Researcher: The surface to cover on this target is largely nonpolar, rich in proline, isoleucine and leucine, with a histidine, a threonine and a serine offering polar groups among them. The target is an acetyltransferase from Hymenobacter, possibly one domain of it, and the binder is a small helical protein.
Target sequence: MNIVIYGTGTQAELAYYFLAQDTEHEVVAFCVDAAYIDPHKPTLFHLPIISVEDLPSLFPPLAYQVHIALGHNLRRAQAFSLIKTFGYTCFTYIGSRALTWPNVVIGENVFIDPSTELHPFVQIGDNSIIGGTQIGHHARVGSNIMATSCLVGAKCTIGDGTYLGLNCVIREGVTIGKNNLIGACAYIDHDTEDDAVYSGPKSTKRAVPSSRVSFFNV
Starting binder: SSIQDELRKELEEAGGDPEEGYNIIFRYAMRIASEQKDKEKARQVFKIHPDIAAKFRKMENASEEERKELLAEIAEDQKRAAEILFQ

Computed backbone of the complex, before any changes:
């Protein structure tokens, strides 16, 4: 399959690398909004960067698919809506080393990195980025999600647009509302409302230098 | 003078530099698509670009001998792309 990546940031570089190294698919171009075209930087990985307005005429939907690699959930959702109006199938990347099962259901434009584990009966909506995350059996993960190296308990529901931060844990059976920001190392053991923010604990710097502390006593 | 004349001059000024030649060909493919309304030439050039990108990627860990071969192949690919634009 010939793929155009929407985006030129770090998520786009990561998607390019995994598609090039881990699949038989070929990335042929990048696209961005016209406002982000930089005539002094016309290429990425020696591939053209074109405006999204030129995309349907240069890379027709019948011959090409798009993968939208924008890290920000709202911007990715807006891009997904636009690209679907052009008639594209939005390519889902599932790492060849990721744990998955035949009865896992995954939408369009989902990025599942190689270190992710999806247990049986998991459902994942469209346009989500799932990296280094374990998702327990029967969990229902919505659309426009970003999950970053976290643990989602079995039978959880994760509302659309939610960000799951590094090393957070969602207790079995919990319903997370829409557009939550769940911070790094947060433990959530109850249902949350839409638009909620949960911060995890932060460490305090100690006054002693590391040379004076045995690693057995940290 | 034509877009093609400008392309020829820029490629000559690049002196065979692979990165510069690649960027020039891309810019002129886009100019021909927009200014001459010839998107088919741009589409044909963009079928060559992934092969060039793959060869640049291979050079990252290539021996000196392999690099010479890859650079020669890139030059041939760029020549094919330029010939499409010169038509």
């Amino acid at each position: 399959m010939n793929i155009v990546i929407y985006g030129t940031g770090t998520q786009a570089e990561l998607a390019y690398y995994f598609l090039a190294q881990d699949t038989e698919h070929e990335v042929v171009a990048f696209c961005v909004d016209a406002a982000y075209i930089d005539p002094h930087k016309p290429t990425l990985f020696h591939l053209p960067i074109i405006s999204v307005e030129d995309l349907p005429s240069l890379f027709p939907p019948l011959a090409y698919q798009v993968h939208i690699a924008l890290g920000h959930n709202l911007r990715r959702a807006q891009a997904f809506s636009l690209i679907k109006t052009f008639g594209y199938t939005c390519f889902t990347y599932i790492g060849s080393r990721a744990l998955t099962w035949p009865n896992v259901v995954i939408g369009e434009n989902v990025f599942i990195d190689p270190s992710t584990e999806l247990h049986p009966f998991v459902q994942i909506g469209d346009n989500s980025i799932i990296g280094g995350t374990q998702i327990g059996h029967h969990a229902r993960v919505g659309s426009n999600i970003m999950a970053t190296s976290c643990l989602v308990g079995a039978k959880c529901t994760i509302g659309d647009g939610t960000y799951l931060g590094l090393n957070c844990v969602i207790r079995e059976g919990v319903t997370i509302g829409k557009n939550n920001l769940i911070g790094a190392c947060a433990y959530i053991d109850h249902d949350t409302e839409d638009d909620a923010v949960y911060s995890g604990p932060k460490s305090t710097k100690r006054a002693v230098p590391s040379s004076r502390v045995s690693f057995f006593n940290v | 003078s034509s877009i093609q004349d400008e392309l020829r001059k820029e490629l000559e000024e690049a002196g065979g530099d692979p990165e510069e030649g690649y960027n020039i060909i891309f810019r002129y493919a886009m100019r021909i698509a927009s200014e001459q309304k010839d998107k088919e030439k741009a589409r044909q050039v963009f079928k060559i670009h992934p092969d060039i990108a793959a060869k640049f990627r291979k050079m990252e860990n290539a021996s000196e001998e392999e690099r010479k071969e890859l650079l020669a192949e890139i030059a041939e690919d760029q020549k094919r792309a330029a010939e499409i634009l010169f038509q």
How does the binder sit on that surface?

Modeller: Through its helices 2 and 3. Helix 2 faces the target's Pro42, Thr43, His46 and Pro48, and helix 3 runs from the target's Ser57 and Leu58 to its Glu26, Val28 and Tyr16. Structures and effects alike are a prediction model's judgement of the interface; no experiment confirms them.

Researcher: Take p.Asn23Ile, p.Pro50Leu and p.Phe56Met together. What do the old residues do?

Modeller: Asn23, on helix 2, packs against the target's Pro42 and hydrogen-bonds to its Thr43. On helix 3, Pro50 rests on Glu26 and Val28, and Phe56 on His46. The triple design underperforms the start in silico, so the start remains the running best. The model finds no placement it trusts, leaving no new contacts to read. Isoleucine's side chain cannot hydrogen-bond to Thr43, which may contribute, but the three effects are not separated.

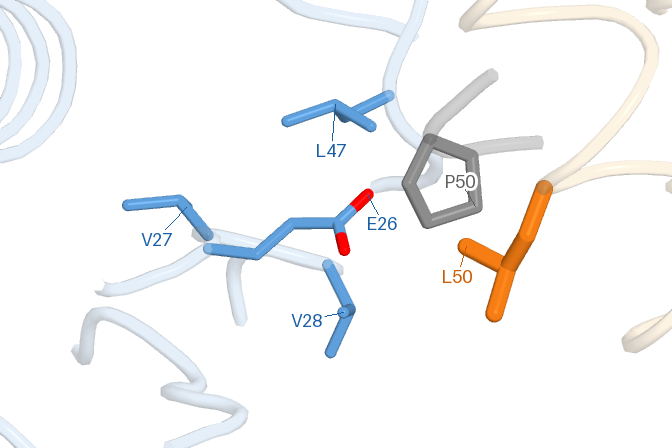
Close-up of p.Pro50Leu, old side chain gray and new one orange, with target residues Glu26, Val27, Val28 and Leu47 in blue. Dashes in these pictures mark polar contacts in a single prediction; the text goes by what most predictions agree on, which may be fewer bonds.

Researcher: And p.Pro50Phe alone, on the same starting binder?

Modeller: It replaces the same proline beside the target's Glu26 and Val28. Predicted affinity is lower, and the start is kept. Again the binder has no reliable modelled position. Here the effect belongs to one substitution: phenylalanine is much larger than proline, so crowding is a plausible cause.

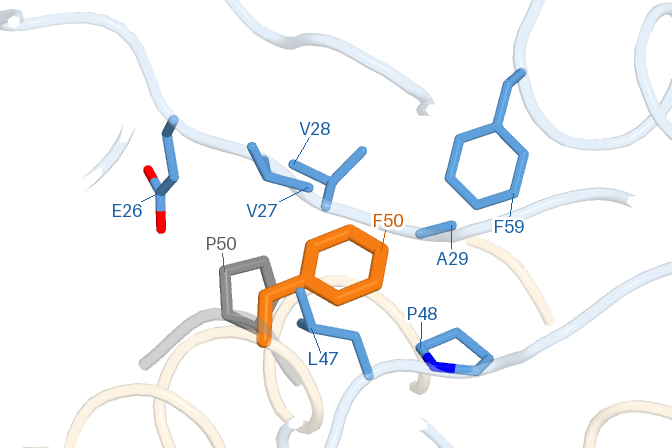
Close-up of p.Pro50Phe, the variant laid onto the earlier design's pose, with target residues Glu26, Val27, Val28, Ala29, Leu47, Pro48 and Phe59.

Researcher: Next is p.Tyr22Val, alone. What is at stake there?

Modeller: Tyr22, on helix 2, packs on the target's Thr43 and His46 and hydrogen-bonds to the backbone of His46 and Leu47. The modelled interface improves greatly without it, and p.Tyr22Val is carried forward as the running best. Val22 still packs on His46, while the binder's Arg27 now reaches Pro42 and its Arg57 reaches Ala20. A smaller, nonpolar side chain may simply fit better here, even at the cost of hydrogen bonds.

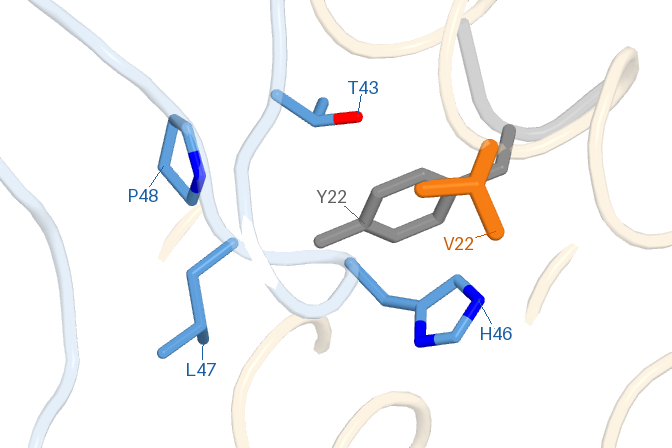
Close-up of p.Tyr22Val with target residues Thr43, His46, Leu47 and Pro48.

Researcher: On that design, what of p.Val22Ser, p.Phe46Val and p.Arg57Glu?

Modeller: Val22 touches the target's His46. Phe46, on helix 3, packs on Pro48, Leu58 and Phe59, and Arg57 hydrogen-bonds to Tyr16 and packs on Ala20. With all three replaced, predicted affinity is far lower, and the running best is unchanged. No dependable pose emerges. Serine is polar where valine offers nonpolar surface, a possible factor, but the blame cannot be divided.

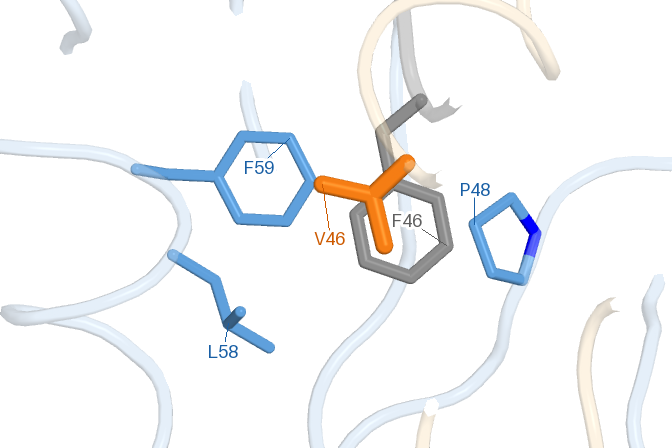
Close-up of p.Phe46Val with target residues Pro48, Leu58 and Phe59.

Researcher: Then p.Phe46Leu by itself?

Modeller: The old phenylalanine sits against the target's Pro48, Leu58 and Phe59. In silico the design performs about level with the running best, which stays in place. Leu46 keeps all those contacts. Both side chains are large and nonpolar, which probably explains the tie.

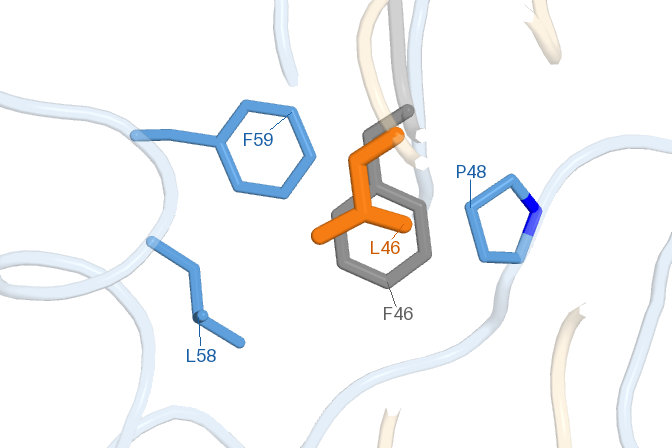
Close-up of p.Phe46Leu with target residues Pro48, Leu58 and Phe59.

Researcher: How about p.Leu11Val, p.Arg43Lys and p.Pro50Ala?

Modeller: Leu11, on helix 1, has no steady target contact. Arg43, on helix 3, hydrogen-bonds to the backbone of the target's Ser57, and Pro50 packs on Glu26 and Val28. The combination underperforms by a wide margin in silico and is dropped. Its position on the target is not predicted with confidence. Lysine keeps arginine's positive charge, so if position 43 contributes, charge alone is probably not enough.

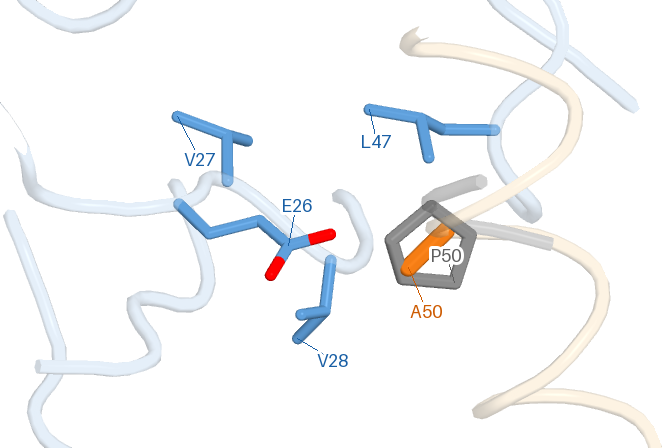
Close-up of p.Pro50Ala with target residues Glu26, Val27, Val28 and Leu47.

Researcher: Consider p.Phe26Leu, p.Met30Val and p.Arg57Ile.

Modeller: Phe26, on helix 2, lies over the target's Pro42, Thr43, Pro48, Ile49 and Ile50. Met30, on the same helix, packs on Ile50 and Leu58, and Arg57 holds Tyr16 and Ala20. The modelled interface deteriorates severely, and the running best stands. Leu26 keeps only Pro48, Val30 grazes Ile50, and Ile57 makes slight contact with Tyr16 and Phe45. The binder's His49 gains contacts with His46 and Leu47, but its Glu19 loses a hydrogen bond to His46. The smaller side chains at 26 and 30 probably cover less nonpolar surface.

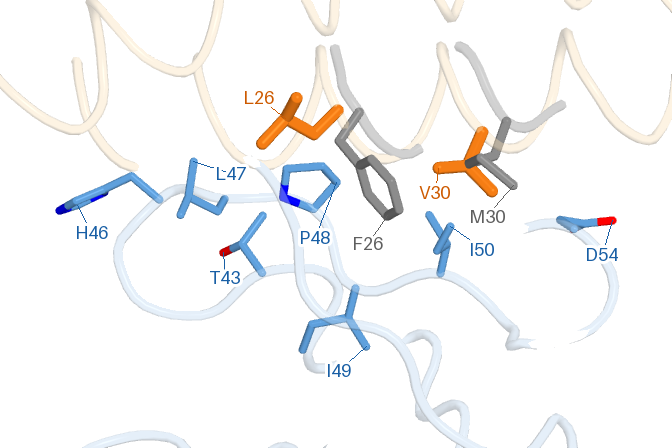
Close-up of p.Phe26Leu and p.Met30Val with target residues Thr43, His46, Leu47, Pro48, Ile49, Ile50 and Asp54.

Researcher: Now p.Ala42Lys, p.Arg43Met and p.Phe46Trp, all on helix 3.

Modeller: Ala42 only brushes the target's Leu58, Arg43 hydrogen-bonds to the backbone of Ser57, and Phe46 covers Pro48, Leu58 and Phe59. Predicted affinity falls far below that of the running best, which is retained. The model cannot place this binder convincingly. Lysine brings a charge beside nonpolar Leu58, one possible problem among three untangled changes.

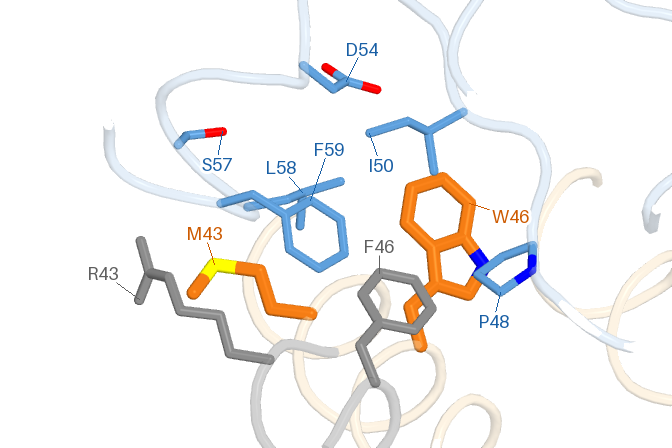
Close-up of p.Phe46Trp and p.Arg43Met with target residues Pro48, Ile50, Asp54, Ser57, Leu58 and Phe59.

Researcher: What follows from p.Phe26Glu, p.Ala53Tyr and p.Arg57Trp?

Modeller: Phe26 packs across the target's Pro42, Thr43, Pro48, Ile49 and Ile50. Ala53, on helix 3, rests on His46 and Leu47, and Arg57 on Tyr16 and Ala20. This design is far behind the running best in silico and is set aside. No trustworthy arrangement is predicted. Glutamate puts a negative charge among mostly nonpolar neighbours, a likely contributor, though not an isolated one.

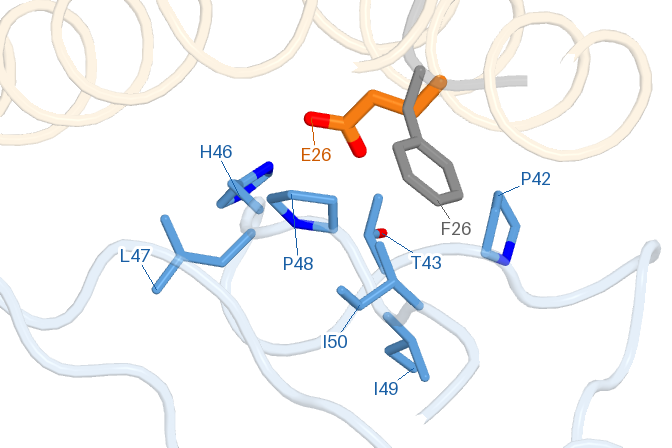
Close-up of p.Phe26Glu with target residues Pro42, Thr43, His46, Leu47, Pro48, Ile49 and Ile50.

Researcher: And p.Asp5Glu, p.Phe46Leu and p.His49Tyr in one design?

Modeller: Asp5, on helix 1, touches nothing steadily. Phe46 packs on the target's Pro48, Leu58 and Phe59, and His49, on helix 3, on Pro48. The trio outperforms the running best in silico, so all three substitutions are carried forward. Leu46 and Tyr49 keep their predecessors' contacts, and Glu5 still makes none. Arg27 lets go of Pro42, and Met30 of Ile50. The contacts do not explain the gain. Since p.Phe46Leu alone is neutral, Tyr49 may matter more, but no design tests it alone.

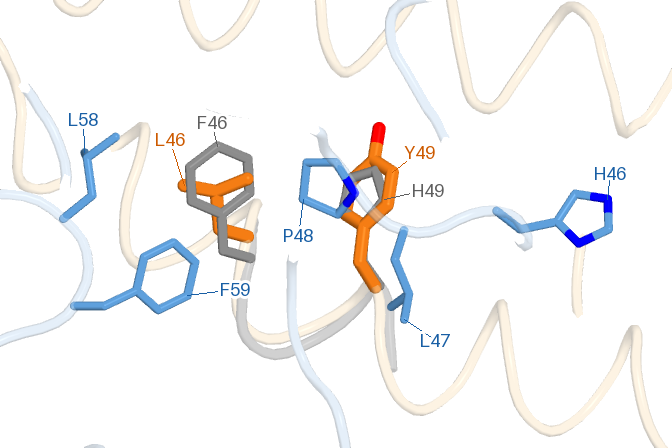
Close-up of p.Phe46Leu and p.His49Tyr with target residues His46, Leu47, Pro48, Leu58 and Phe59.

Researcher: From there, p.Lys47Gln, p.Pro50Ala and p.Gln78Val?

Modeller: Lys47, on helix 3, just grazes the target's Tyr64. Pro50 packs on Glu26 and Val28, while Gln78, on helix 4, has no lasting contact. Together the substitutions make the modelled interface much worse, and none is kept. The binder loses its confident placement, and the contacts do not show which change is responsible.

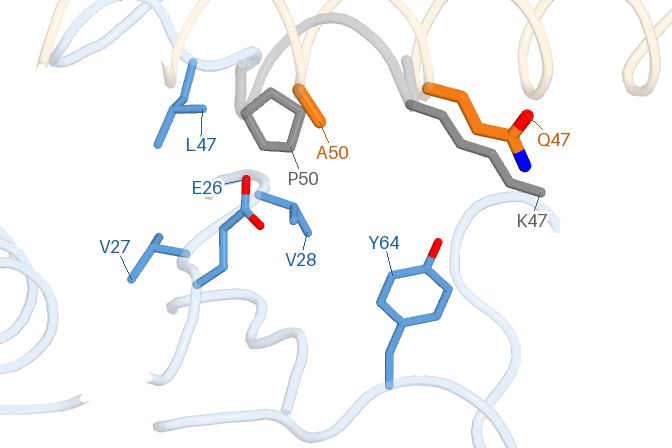
Close-up of p.Pro50Ala and p.Lys47Gln with target residues Glu26, Val27, Val28, Leu47 and Tyr64.

Researcher: Suppose position 46 is switched back, p.Leu46Phe, with Tyr49 present.

Modeller: Leu46 is on the target's Pro48, Leu58 and Phe59. Predicted affinity is essentially unchanged, and the running best keeps its leucine. Phe46 makes the same contacts, and Tyr49 also picks up Leu47. Leucine and phenylalanine look interchangeable here, presumably because each fills the site with nonpolar bulk.

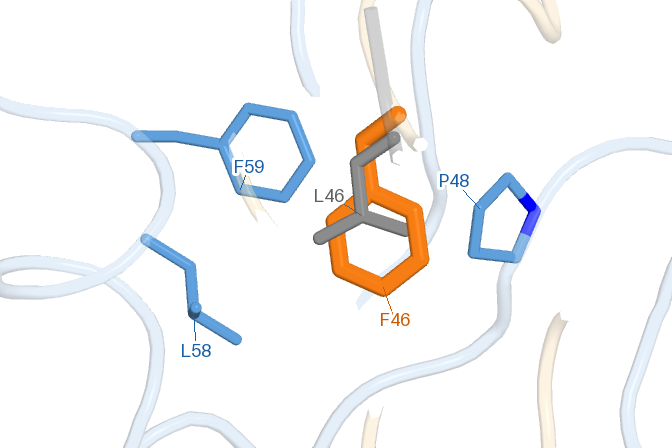
Close-up of p.Leu46Phe with target residues Pro48, Leu58 and Phe59.

Researcher: Next, p.Asn23Asp, p.Lys37Gly and p.Ala42Leu.

Modeller: Asn23 packs on the target's Pro42 and hydrogen-bonds to Thr43, Lys37 lies in a loop away from the target, and Ala42 barely meets Leu58. The modelled interface improves, and these three join the running best. Asp23 preserves both of asparagine's contacts, and Leu42 now packs properly on Leu58. Arg27 regains Pro42 and Lys39 gains Leu58, while Met30 loses Leu58. Leucine's larger nonpolar side chain is a reasonable source of some benefit, but the shares are unknown.

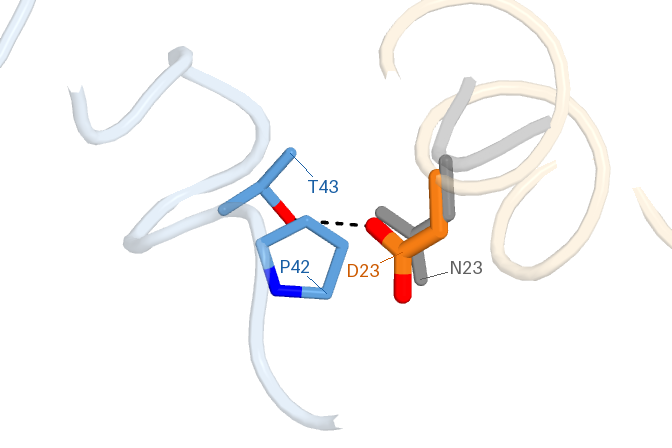
Close-up of p.Asn23Asp with target residues Pro42 and Thr43.

Researcher: What about p.Glu19Asp, p.Gly21Ala and p.Leu46Pro?

Modeller: Glu19, on helix 2, packs on and hydrogen-bonds to the target's His46. Gly21 has no steady contact, and Leu46 packs on Pro48, Leu58 and Phe59. The result is a far lower predicted affinity, and the running best holds. No pose is credible. Proline tends to break helices, and position 46 is in one, so it is a strong suspect.

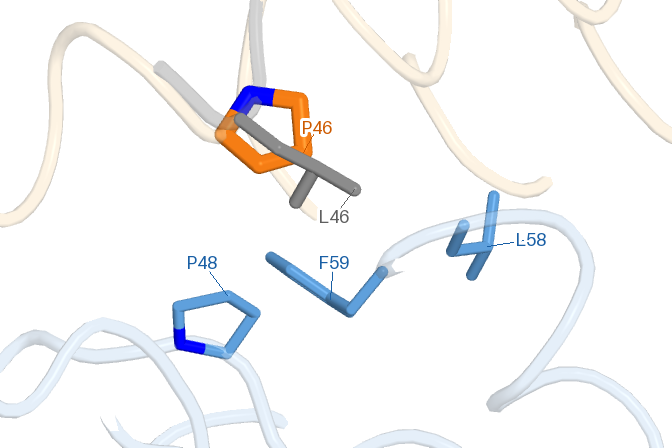
Close-up of p.Leu46Pro with target residues Pro48, Leu58 and Phe59.

Researcher: And p.Glu19Tyr, p.Leu46Tyr and p.Phe56Ser?

Modeller: Glu19 and Phe56 both meet the target's His46, and Leu46 covers Pro48, Leu58 and Phe59. In silico this design is much weaker than the running best and is not kept. The whole pose shifts. Tyr46 packs on Pro48, Ile50 and Leu58 and hydrogen-bonds to the backbone of Ile49, yet Ser56 touches nothing. Tyr19 packs on His46 without the hydrogen bond, which Asp23 now makes as it leaves Pro42. Val22 loses His46. Serine is probably too small to replace phenylalanine's contact, though that is only part of the change.

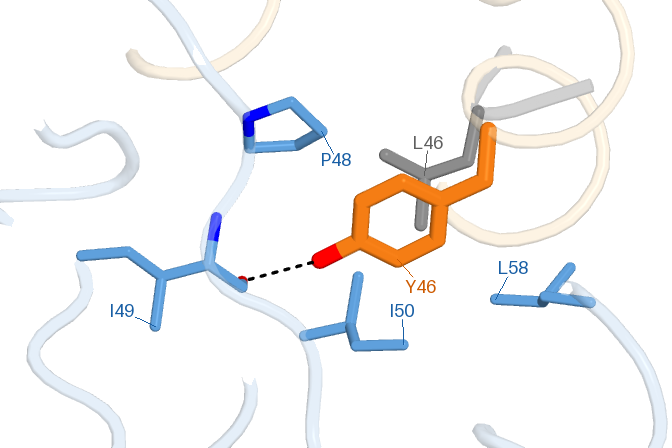
Close-up of p.Leu46Tyr, the old binder laid onto the new pose, with target residues Pro48, Ile49, Ile50 and Leu58.

Researcher: Then p.Glu5Asp, p.Phe26His and p.Ala75Lys?

Modeller: Glu5 and Ala75, the latter on helix 4, lack steady contacts. Phe26 packs on the target's Pro42, Pro48, Ile49 and Ile50. The design matches the running best in silico without displacing it. His26 keeps Pro42 and Pro48 and hydrogen-bonds to the backbone of Ile49. Arg27 gains a hydrogen bond to the backbone of Pro39, and Arg43 loses Leu58. Histidine is aromatic but polar, so it may trade nonpolar packing for hydrogen bonding.

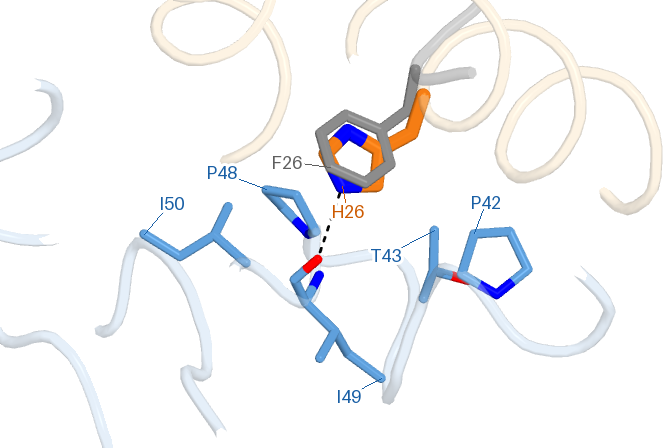
Close-up of p.Phe26His with target residues Pro42, Thr43, Pro48, Ile49 and Ile50.

Researcher: How does p.Glu19His, p.Val22Leu and p.Phe56Thr compare?

Modeller: All three old residues pack on the target's His46; Glu19 also hydrogen-bonds to it, and Val22 also touches Thr43. The modelled interface deteriorates sharply, and the running best survives. His19 still packs on His46 but loses the hydrogen bond, Leu22 hardly touches it, and Thr56 has no steady contact. Asp23 turns from Pro42 to Thr43 and His46, and Lys39 loses Ser57 and Leu58. Leucine's extra size may suit position 22 poorly, but the bundle hides its share.

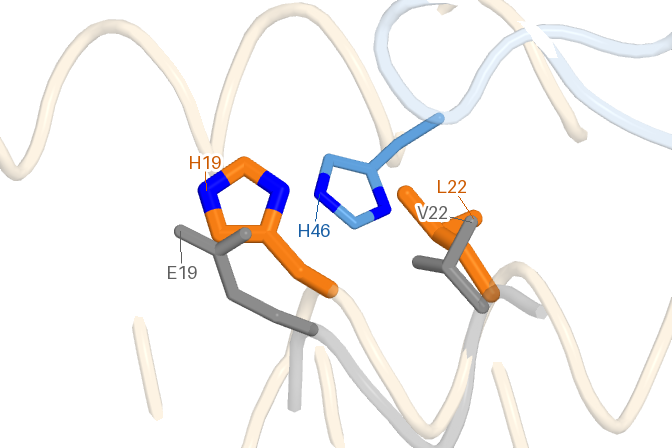
Close-up of p.Glu19His and p.Val22Leu, the old binder laid onto the new pose, with target residue His46.

Researcher: What of p.Leu42Tyr, p.Leu46Phe and p.Phe56Tyr?

Modeller: Leu42 packs on the target's Leu58, Leu46 on Pro48, Leu58 and Phe59, and Phe56 on His46. Predicted affinity is far lower, and the running best is unaltered. The model commits to no pose. Because p.Leu46Phe alone is neutral, suspicion falls on the added polar tyrosines or on the combination.

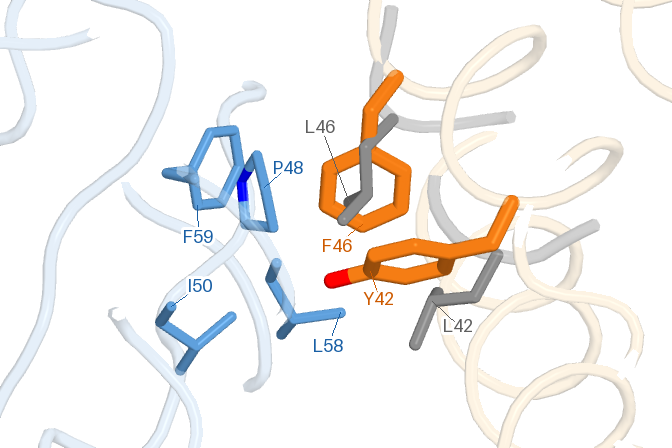
Close-up of p.Leu46Phe and p.Leu42Tyr with target residues Pro48, Ile50, Leu58 and Phe59.

Researcher: Which design stands at the end?

Modeller: The one carrying p.Asp5Glu, p.Tyr22Val, p.Asn23Asp, p.Lys37Gly, p.Ala42Leu, p.Phe46Leu and p.His49Tyr. It is predicted to be far better than the start.
Final binder: SSIQEELRKELEEAGGDPEEGVDIIFRYAMRIASEQGDKEKLRQVLKIYPDIAAKFRKMENASEEERKELLAEIAEDQKRAAEILFQ

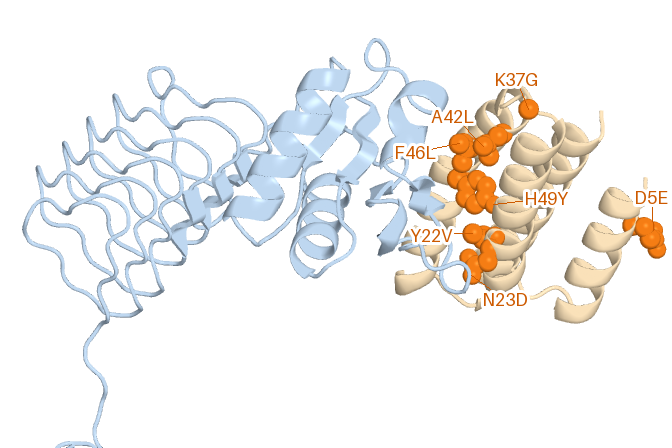
The whole final complex, target pale blue and binder pale orange, with the side chains that differ from the start as orange spheres.

Researcher: So what does this target want from a binder?

Modeller: The predictions favor nonpolar side chains on helix 3 facing the target's Pro48, Leu58 and Phe59: leucine or phenylalanine at 46, and probably leucine at 42. On helix 2, position 22 favors a small nonpolar valine over tyrosine, the clearest single gain. Position 26 favors an aromatic side chain over the target's Pro42 and Pro48; phenylalanine serves, and histidine looks tolerable.

Polar partners matter around that core. Asparagine or aspartate at 23 can hydrogen-bond to Thr43, glutamate at 19 to His46, and arginine at 43 and 57 to the Ser57 backbone and Tyr16. Phenylalanine at 56 covers His46. Every replacement tried at 19, 43, 56 and 57 sits in a losing combination, so keeping these residues is prudent rather than proven.

What to avoid is a bulky phenylalanine at 50, where proline is favored, and probably a charge at 26 or 42 or a proline at 46. One question stays open: the binder's Asp51 lies near the target's Glu26, like charge near like, and no design tests a change there.